Redesigning a minibinder against a ParE-like toxin domain

The target is a ParE-like toxin domain from the bacterium Vitreoscilla filiformis, part of a type II toxin-antitoxin system. In such systems, a partner antitoxin protein holds the toxin in check. The binder is a minibinder of 63 residues. Structures and outcomes alike are computed: models of each interface were generated and then scored to predict binding, and nothing here was measured.

Target sequence: MSSAWRTTPTYASAFSKYLKRQDRAFQATVRDVIEDDILPNPLVGTQKAGDLSDFWVYKFKHNKQQYLIAYRFPDYKNQAMALRKLLNTSPVVETSLEIINISVAFEQLGSHENFYDELKVRQR

Starting design: HFSRRDKRVINLAQMMGNVVRDEERGGRDPAEVALMADRAKRFLRRLTDNPEVVRIIDEIFAQ

Co-folded model of the target and the binder:
């Protein structure tokens, strides 16, 4: 039986609208980045600091240009607390992982210019 | 190139490693921290057959 962690993505309207304006090759690249890089391991992004500390940002290239995906990882702290309790109990069993669900809220997609200024507007 | 399952094992290893380092930073007894790390490593190694993933697990907990 496969015991798989579930990663539950949601997509903010700003993310979806930006993606819809792009061509199919770009859309395929973003889908691959989300499915193959971010959703399996949300820690591949960089957690931002200061007033943006709720955001993680992943950088990728498409046609020699750099693009950014900003997402929230709201379950990170709750998952850490659950793992802390689990690691104090021996043995650690695989069935305990089936209650660890990972939520990822994709908030913004865009090129590097003005990305962080626009992101600050969204944190509220 | 890692499979999606192995990427998830790496994510779990990083999260468990962060928990262990937070306990150490918080002043928990080093012997207990070592025991937590050992439990995490033994569990994680059972989730994968990929020796590169095992090496990453060991490296995460060597810090």
């Amino acid at each position: 039986m496969s015991s798989a962690w579930r990663t539950t993505p949601t997509y903010a309207s700003a993310f979806s609208k930006y993606l819809k304006r792009q061509d199919r090759a770009f859309q395929a690249t973003v889908r691959d980045v989300i499915e193959d890089d971010i959703l399996p391991n949300p820690l591949v992004g960089t957690q931002k600091a200061g007033d943006l500390s709720d955001f993680w940002v992943y950088k990728f290239k498409h046609n020699k240009q750099q693009y950014l995906i900003a997402y929230r990882f709201p379950d990170y702290k709750n998952q850490a607390m659950a793992l802390r309790k689990l690691l104090n109990t021996s043995p650690v069993v695989e069935t305990s992982l089936e209650i660890i669900n990972i939520s990822v809220a994709f908030e913004q997609l865009g090129s590097h210019e003005n990305f962080y200024d626009e992101l600050k507007v969204r944190q509220r | 190139h890692f499979s999606r399952r192995d990427k998830r094992v790496i994510n779990l290893a990083q999260m468990m490693g962060n928990v262990v380092r937070d306990e150490e930073r918080g002043g928990r007894d080093p012997a207990e921290v070592a025991l937590m790390a050992d439990r995490a490593k033994r569990f994680l190694r059972r989730l994968t057959d990929n020796p590169e993933v095992v090496r990453i697990i060991d490296e995460i907990f060597a810090q």

The site on the target mixes greasy and charged surface. Its helices contribute the acids E35, D36, D37 and E94, the base R84, and the nonpolar residues P42, L43, A80, L83, L87 and L97, along with Y76, N88 and T89. Strands add R6, T7 and I102, and loops add A4, W5, P40, N41, S90, V92 and V93. The starting design has no reliable modelled pose on this surface, so its contacts cannot be described residue by residue. Each design below changes the current lead, which at first is the starting design.

The first substitution is Q14A, in the binder's first helix. It swaps a polar side chain that can hydrogen bond for a small methyl group. Computed binding goes down, and the starting design stays the lead. The new model is no more certain about its pose, so no contact explains the drop, though the loss of a polar group may contribute.

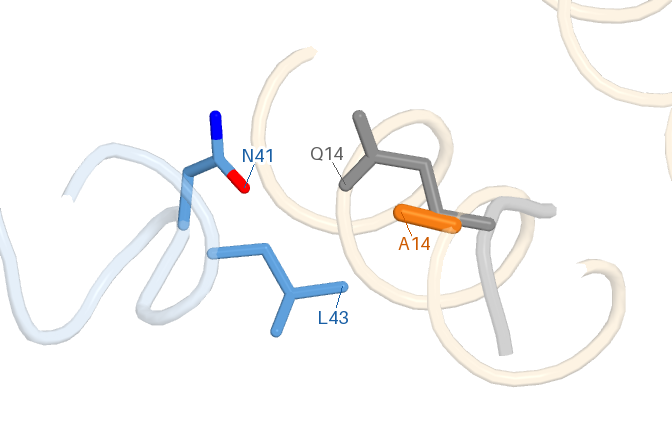
Close-up of Q14A, with the old side chain in gray, the new one in orange and the target's N41 and L43 in blue. Here and below, any dashes link polar atoms that lie close in one sampled model; the description keeps to bonds found in a majority of the models.

The next design carries R39S, in the binder's second helix, which replaces a long, positively charged side chain with a short, neutral one. Computed binding goes down again, and R39 stays. There is still no dependable pose to read, but losing a positive charge near a site with several acids is a plausible cost.

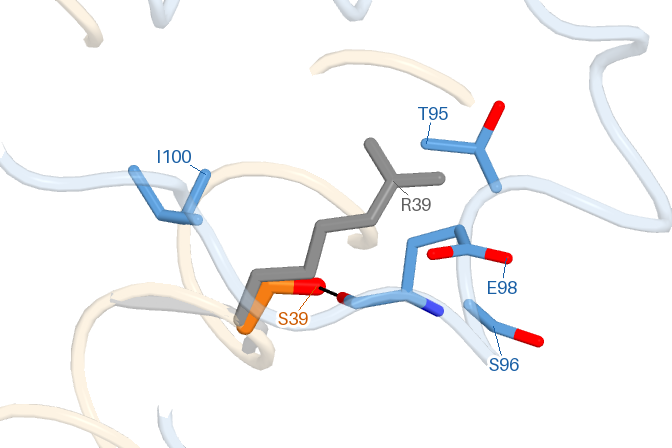
Close-up of R39S, with the old binder laid onto the new pose and the target's T95, S96, E98 and I100 drawn.

K7R, back in the first helix, exchanges one positively charged side chain for another that is bulkier. Here too computed binding goes down, and K7 is kept. The charge is the same before and after, and without a trustworthy pose the contacts give no reason for the result.

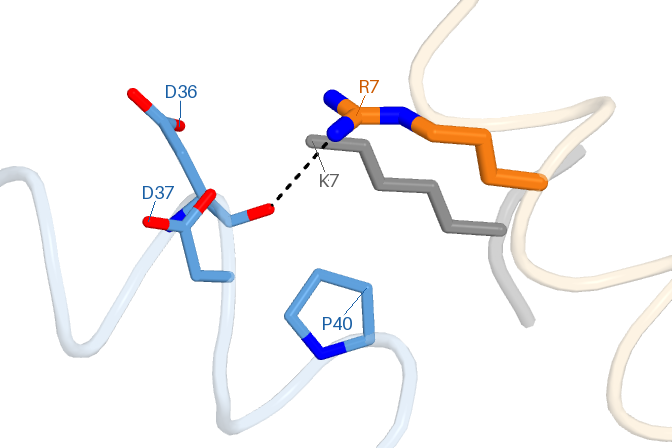
Close-up of K7R, with the target's D36, D37 and P40 drawn.

E23P falls further along the same helix and replaces an acidic residue with proline. The computed binding of this design is lower than the lead's, so E23 remains. The pose is again unsettled. Proline tends to disrupt helices, which probably matters more here than any single contact.

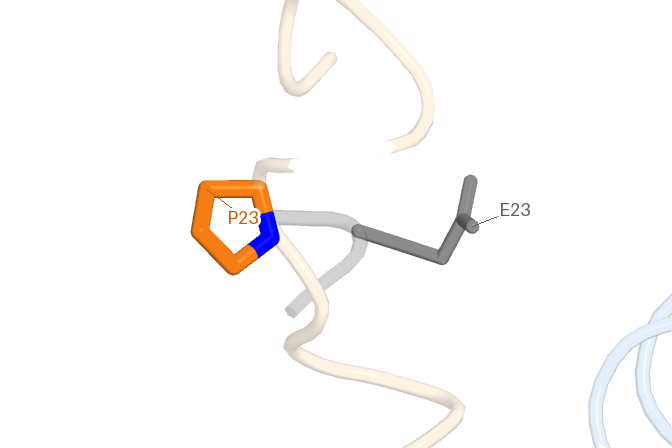
Close-up of E23P, with the old binder laid onto the new pose and no target residue close enough to be drawn.

N11F, in the first helix, puts a large aromatic ring where a small polar side chain had been. In the lead, N11 has no contact that can be assigned with confidence. Computed binding goes up by a large margin, and N11F is carried forward. F11 now nestles against the target's W5, N41, P42, L43 and I102. The likely reason is that a greasy ring suits this largely nonpolar patch better than an amide does.

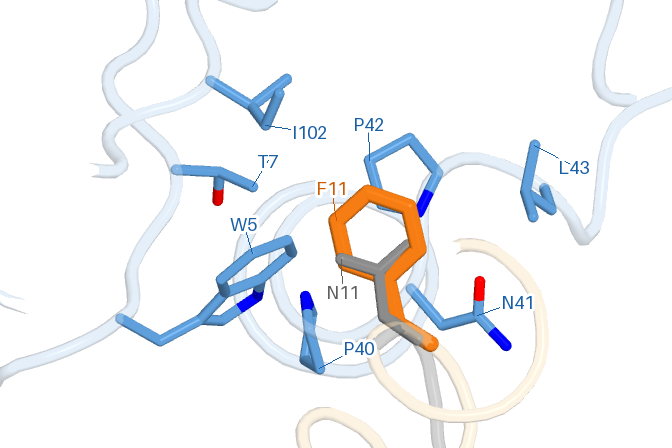
Close-up of N11F, with the target's W5, T7, P40, N41, P42, L43 and I102 drawn.

F11W enlarges that same ring. In the current lead, F11 sits against the target's W5, N41, P42, L43 and I102. Computed binding falls steeply, and F11 is retained. W11 still touches N41, P42, L43 and I102 and picks up F73, but it loses W5. Elsewhere, the binder's K7 gives up its salt bridge with D37 and M15 leaves I102, while R4 and R39 gain contacts with E35 and S90. The bulkier ring may be too large to fit without shifting its neighbors.

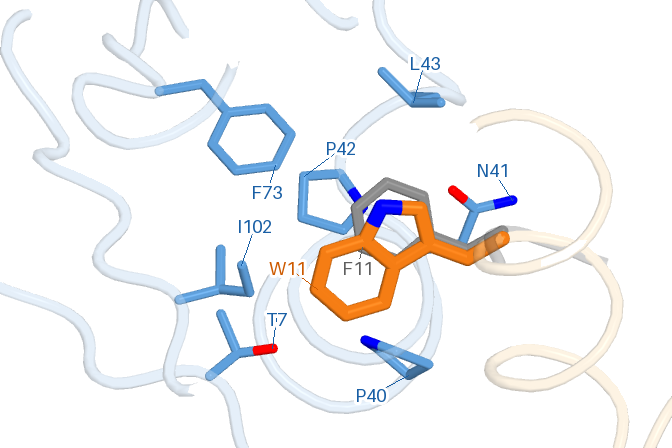
Close-up of F11W, with the target's T7, P40, N41, P42, L43, F73 and I102 drawn.

Q14E returns to position 14, now in a design with a defined pose. Q14 hydrogen bonds to the target's N41 and rests on L43, and the substitution adds a negative charge at nearly the same size. Computed binding stays about level, so the lead is unchanged. E14 keeps both contacts, which fits the flat result, and the binder's R8 gains a hydrogen bond to the backbone of W5.

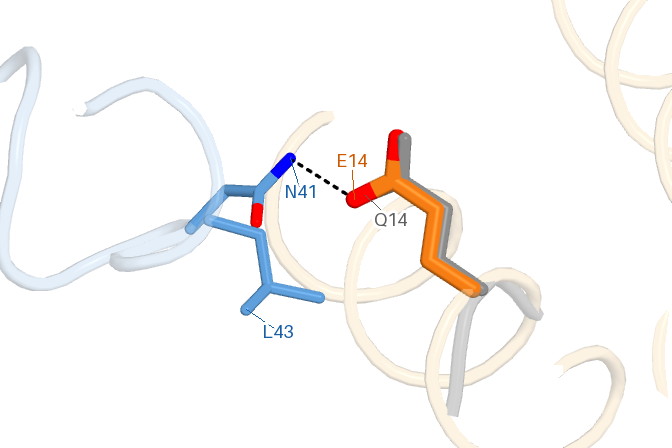
Close-up of Q14E, with the target's N41 and L43 drawn.

N18D also trades an amide for an acid of similar size, one turn further along the helix. N18 hydrogen bonds to the target's Y76. Computed binding goes up, and N18D joins N11F in the lead. D18 keeps the bond to Y76, so the visible differences lie elsewhere: the binder's R5 forms a salt bridge with E94, and R8 hydrogen bonds to W5 through both its side chain and its backbone, while R4 moves off P40. These new polar contacts may account for the gain, though how the change at position 18 brings them about is not clear.

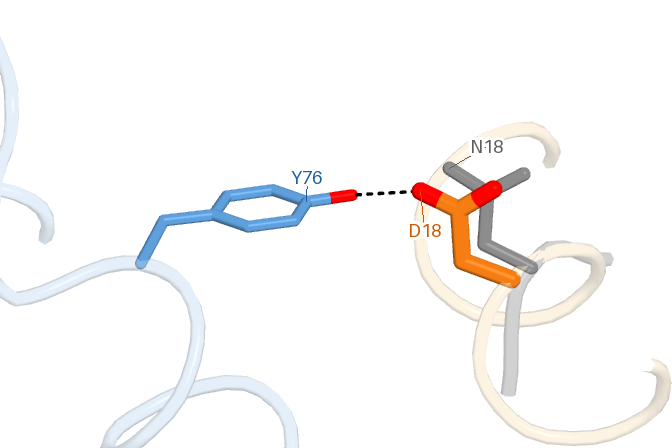
Close-up of N18D, with the target's Y76 drawn.

L35A shortens a nonpolar side chain in the second helix. L35 has no lasting contact with the target. Computed binding is essentially unchanged, and L35 stays in the lead. A35 does not reach the target either, which agrees with the small effect.

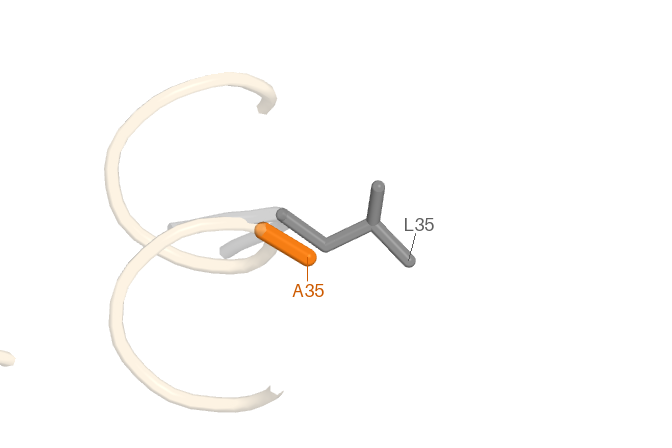
Close-up of L35A, with no target residue close enough to be drawn.

M16L replaces a flexible nonpolar side chain in the first helix with a branched one. M16 lies against the target's L83 and L87. Computed binding drops sharply, and M16 is kept. L16 touches the same two leucines, so its own contacts do not explain the fall. The binder's R5 does lose its salt bridge with E94, which may be part of the cost, while R4 gains contact with P40.

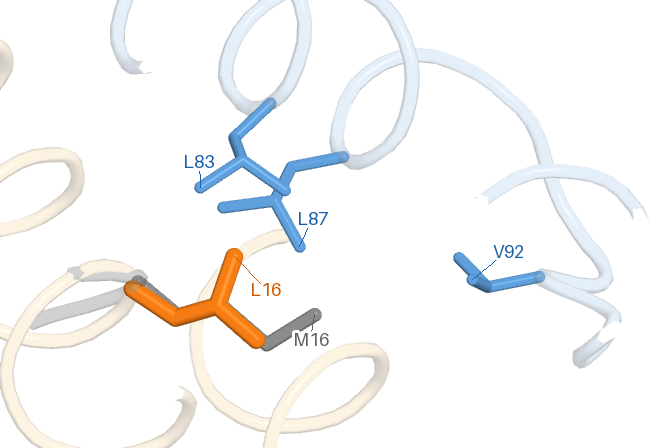
Close-up of M16L, with the target's L83, L87 and V92 drawn.

T48S trims a methyl group from a loop residue that follows the second helix. T48 makes no stable contact with the target. Computed binding barely moves, and the lead stands. S48 is equally remote from the target, and the only change noted is that the binder's R4 now leans on P40.

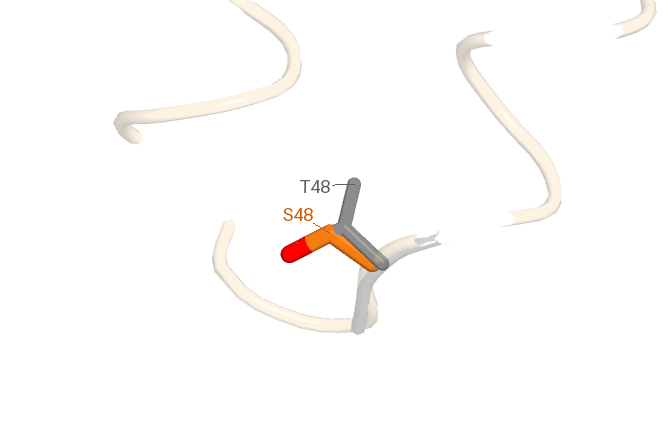
Close-up of T48S, with no target residue close enough to be drawn.

D6E lengthens an acidic side chain in the first helix while keeping its charge. D6 has no consistent contact with the target. Computed binding remains about the same, and D6 stays. E6 finds no partner on the target. Around it, the binder's R4 shifts its packing from E35 to P40, and M36 meets N88, small rearrangements with no clear net effect.

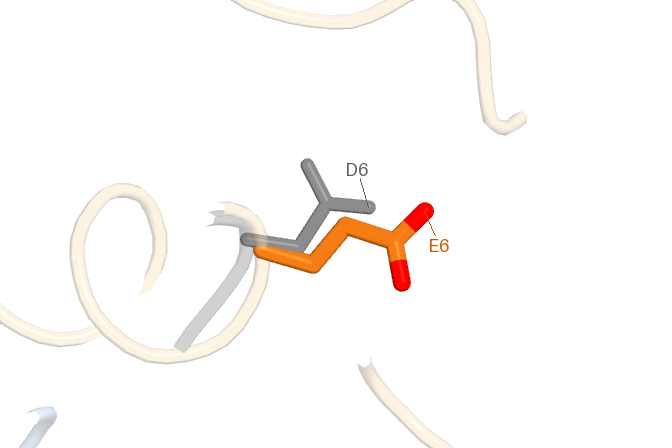
Close-up of D6E, with no target residue close enough to be drawn.

F2R puts a positive charge in place of an aromatic ring in the loop at the start of the binder. F2 does not engage the target. Computed binding is close to the lead's, and the substitution is not adopted. R2 makes no steady contact, so the added charge finds no evident partner, although the binder's R4 gains packing against P40.

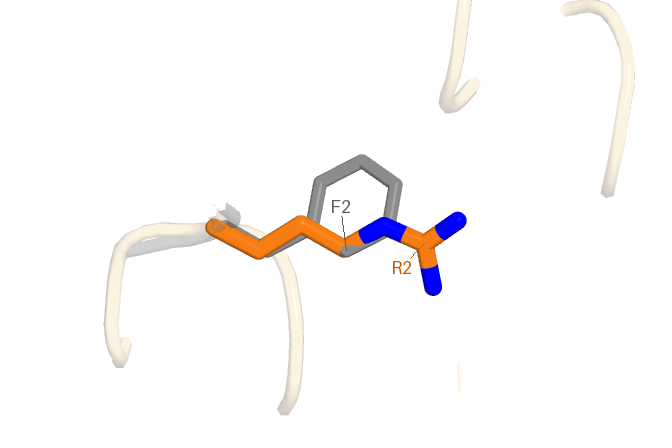
Close-up of F2R, with no target residue close enough to be drawn.

H1R changes the residue beside it, the very first of the chain, from histidine to arginine. H1 is likewise free of the target. Computed binding holds steady, and H1 remains. R1 gains no lasting contact, and nothing else at the interface changes noticeably, in keeping with a position outside the interface.

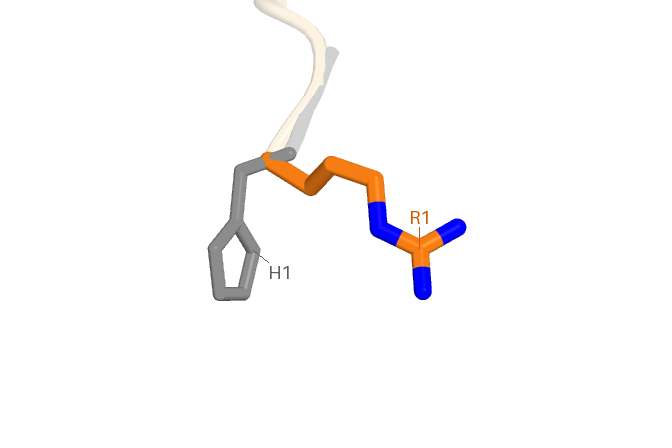
Close-up of H1R, with no target residue close enough to be drawn.

F11G strips the side chain from position 11. In the current lead, F11 packs against the target's T7, N41, P42, L43 and I102. Computed binding falls by a wide margin, and F11 is kept. G11 has only a marginal contact with N41. The binder's R5 also loses E94, and R8 loses its bonds to A4 and its backbone bond to W5, while R39 gains T89. Without a side chain, glycine cannot fill the nonpolar patch, which probably explains much of the loss.

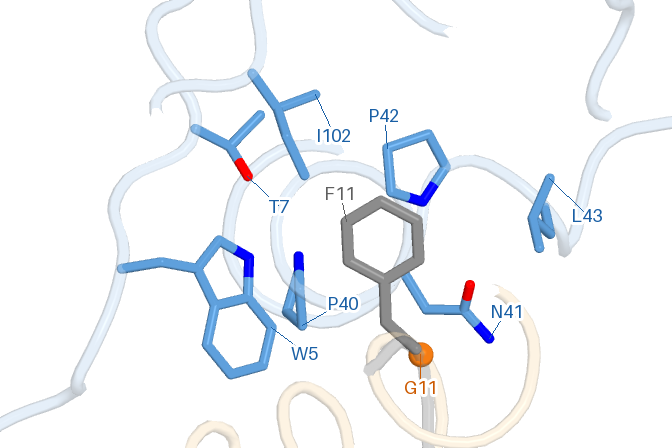
Close-up of F11G, with the target's W5, T7, P40, N41, P42, L43 and I102 drawn.

R4S removes a long, positively charged side chain near the start of the first helix. R4 forms salt bridges with the target's E35 and D36 and also packs against E35. Computed binding goes down, and R4 stays. S4 merely grazes P40. Serine is short and neutral, so it cannot replace those salt bridges, a likely reason for the drop.

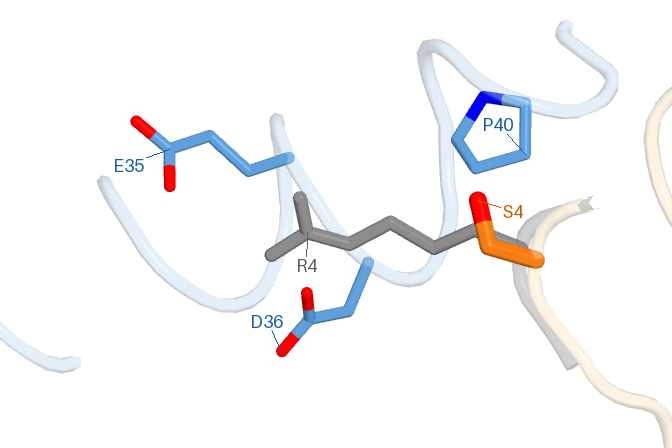
Close-up of R4S, with the target's E35, D36 and P40 drawn.

L12V shortens a nonpolar side chain next to F11. L12 packs against the target's W5 and L97. Computed binding drops heavily, and L12 is retained. V12 contacts I100 instead. The binder's R5 loses its salt bridge with E94, and R8 exchanges its bonds to A4 and its backbone bond to W5 for bonds to T7 and the backbone of L39. Valine's smaller side chain probably fills this spot less well.

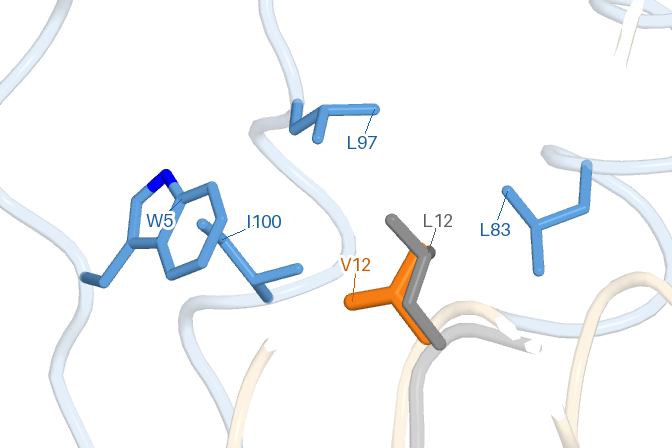
Close-up of L12V, with the target's W5, L83, L97 and I100 drawn.

R4Y puts an aromatic, uncharged side chain at position 4, where R4 holds its salt bridges with E35 and D36. Computed binding falls far below the lead's, and R4 is kept. Y4 packs against P40 but has no charge to offer the acids. The binder's K7 also loses its salt bridge with D37, and R8 gives up A4 and its backbone bond to W5 for T7 and the backbones of L39 and P40. The loss of positive charge is a likely factor.

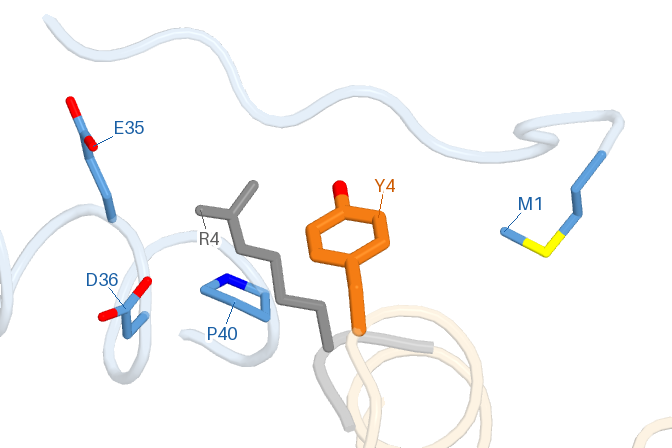
Close-up of R4Y, with the target's M1, E35, D36 and P40 drawn.

The best design overall is therefore the starting sequence with two substitutions, N11F and N18D. Its computed binding is far above that of the starting design, and its modelled pose is confident.

Final design: HFSRRDKRVIFLAQMMGDVVRDEERGGRDPAEVALMADRAKRFLRRLTDNPEVVRIIDEIFAQ

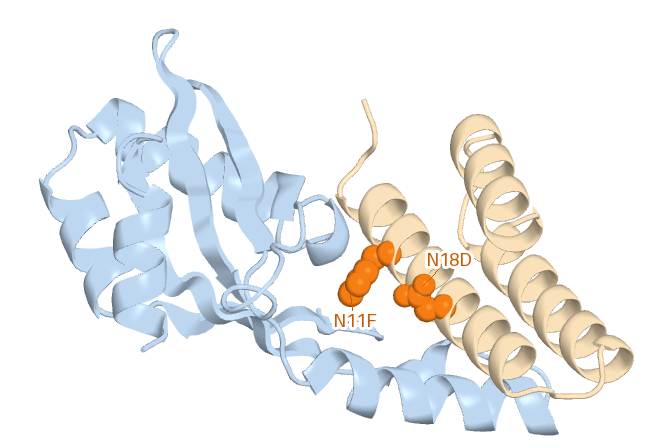
The whole final complex, with the target in pale blue, the binder in pale orange and the side chains that differ from the start as orange spheres.

The predictions favor a binder whose first helix carries most of the interface, with positive charge at its start and nonpolar side chains further along. R4, R5 and K7 pair with the target's acids E35, D36, D37 and E94, and R8 bonds to the backbone of A4 and W5. Position 4 is the best supported of these, since neither serine nor tyrosine matches arginine there.

Position 11 wants a phenylalanine against T7, N41, P42, L43 and I102: asparagine, tryptophan and glycine all do much worse in the model. Leucine is favored over valine at 12, and methionine over leucine at 16, although the contacts at 16 do not show why. Aspartate is modestly favored over asparagine at 18. Glutamine and glutamate serve equally well at 14, where both reach N41 and L43; alanine scores lower there, but only in the starting design, which lacks a clear pose.

The second helix adds F43 against V92, V93, E94 and L97, and R39 bonded to the backbone of L87. F43 was never varied, and R39S, like K7R and E23P, was tried only before a clear pose existed, so those lessons are tentative. What the predictions advise against is losing the charge at 4, using a ring larger than phenylalanine or no side chain at 11, and placing a proline within the first helix. Positions 1, 2, 6, 35 and 48 lie away from the target, and the changes tried there make little difference.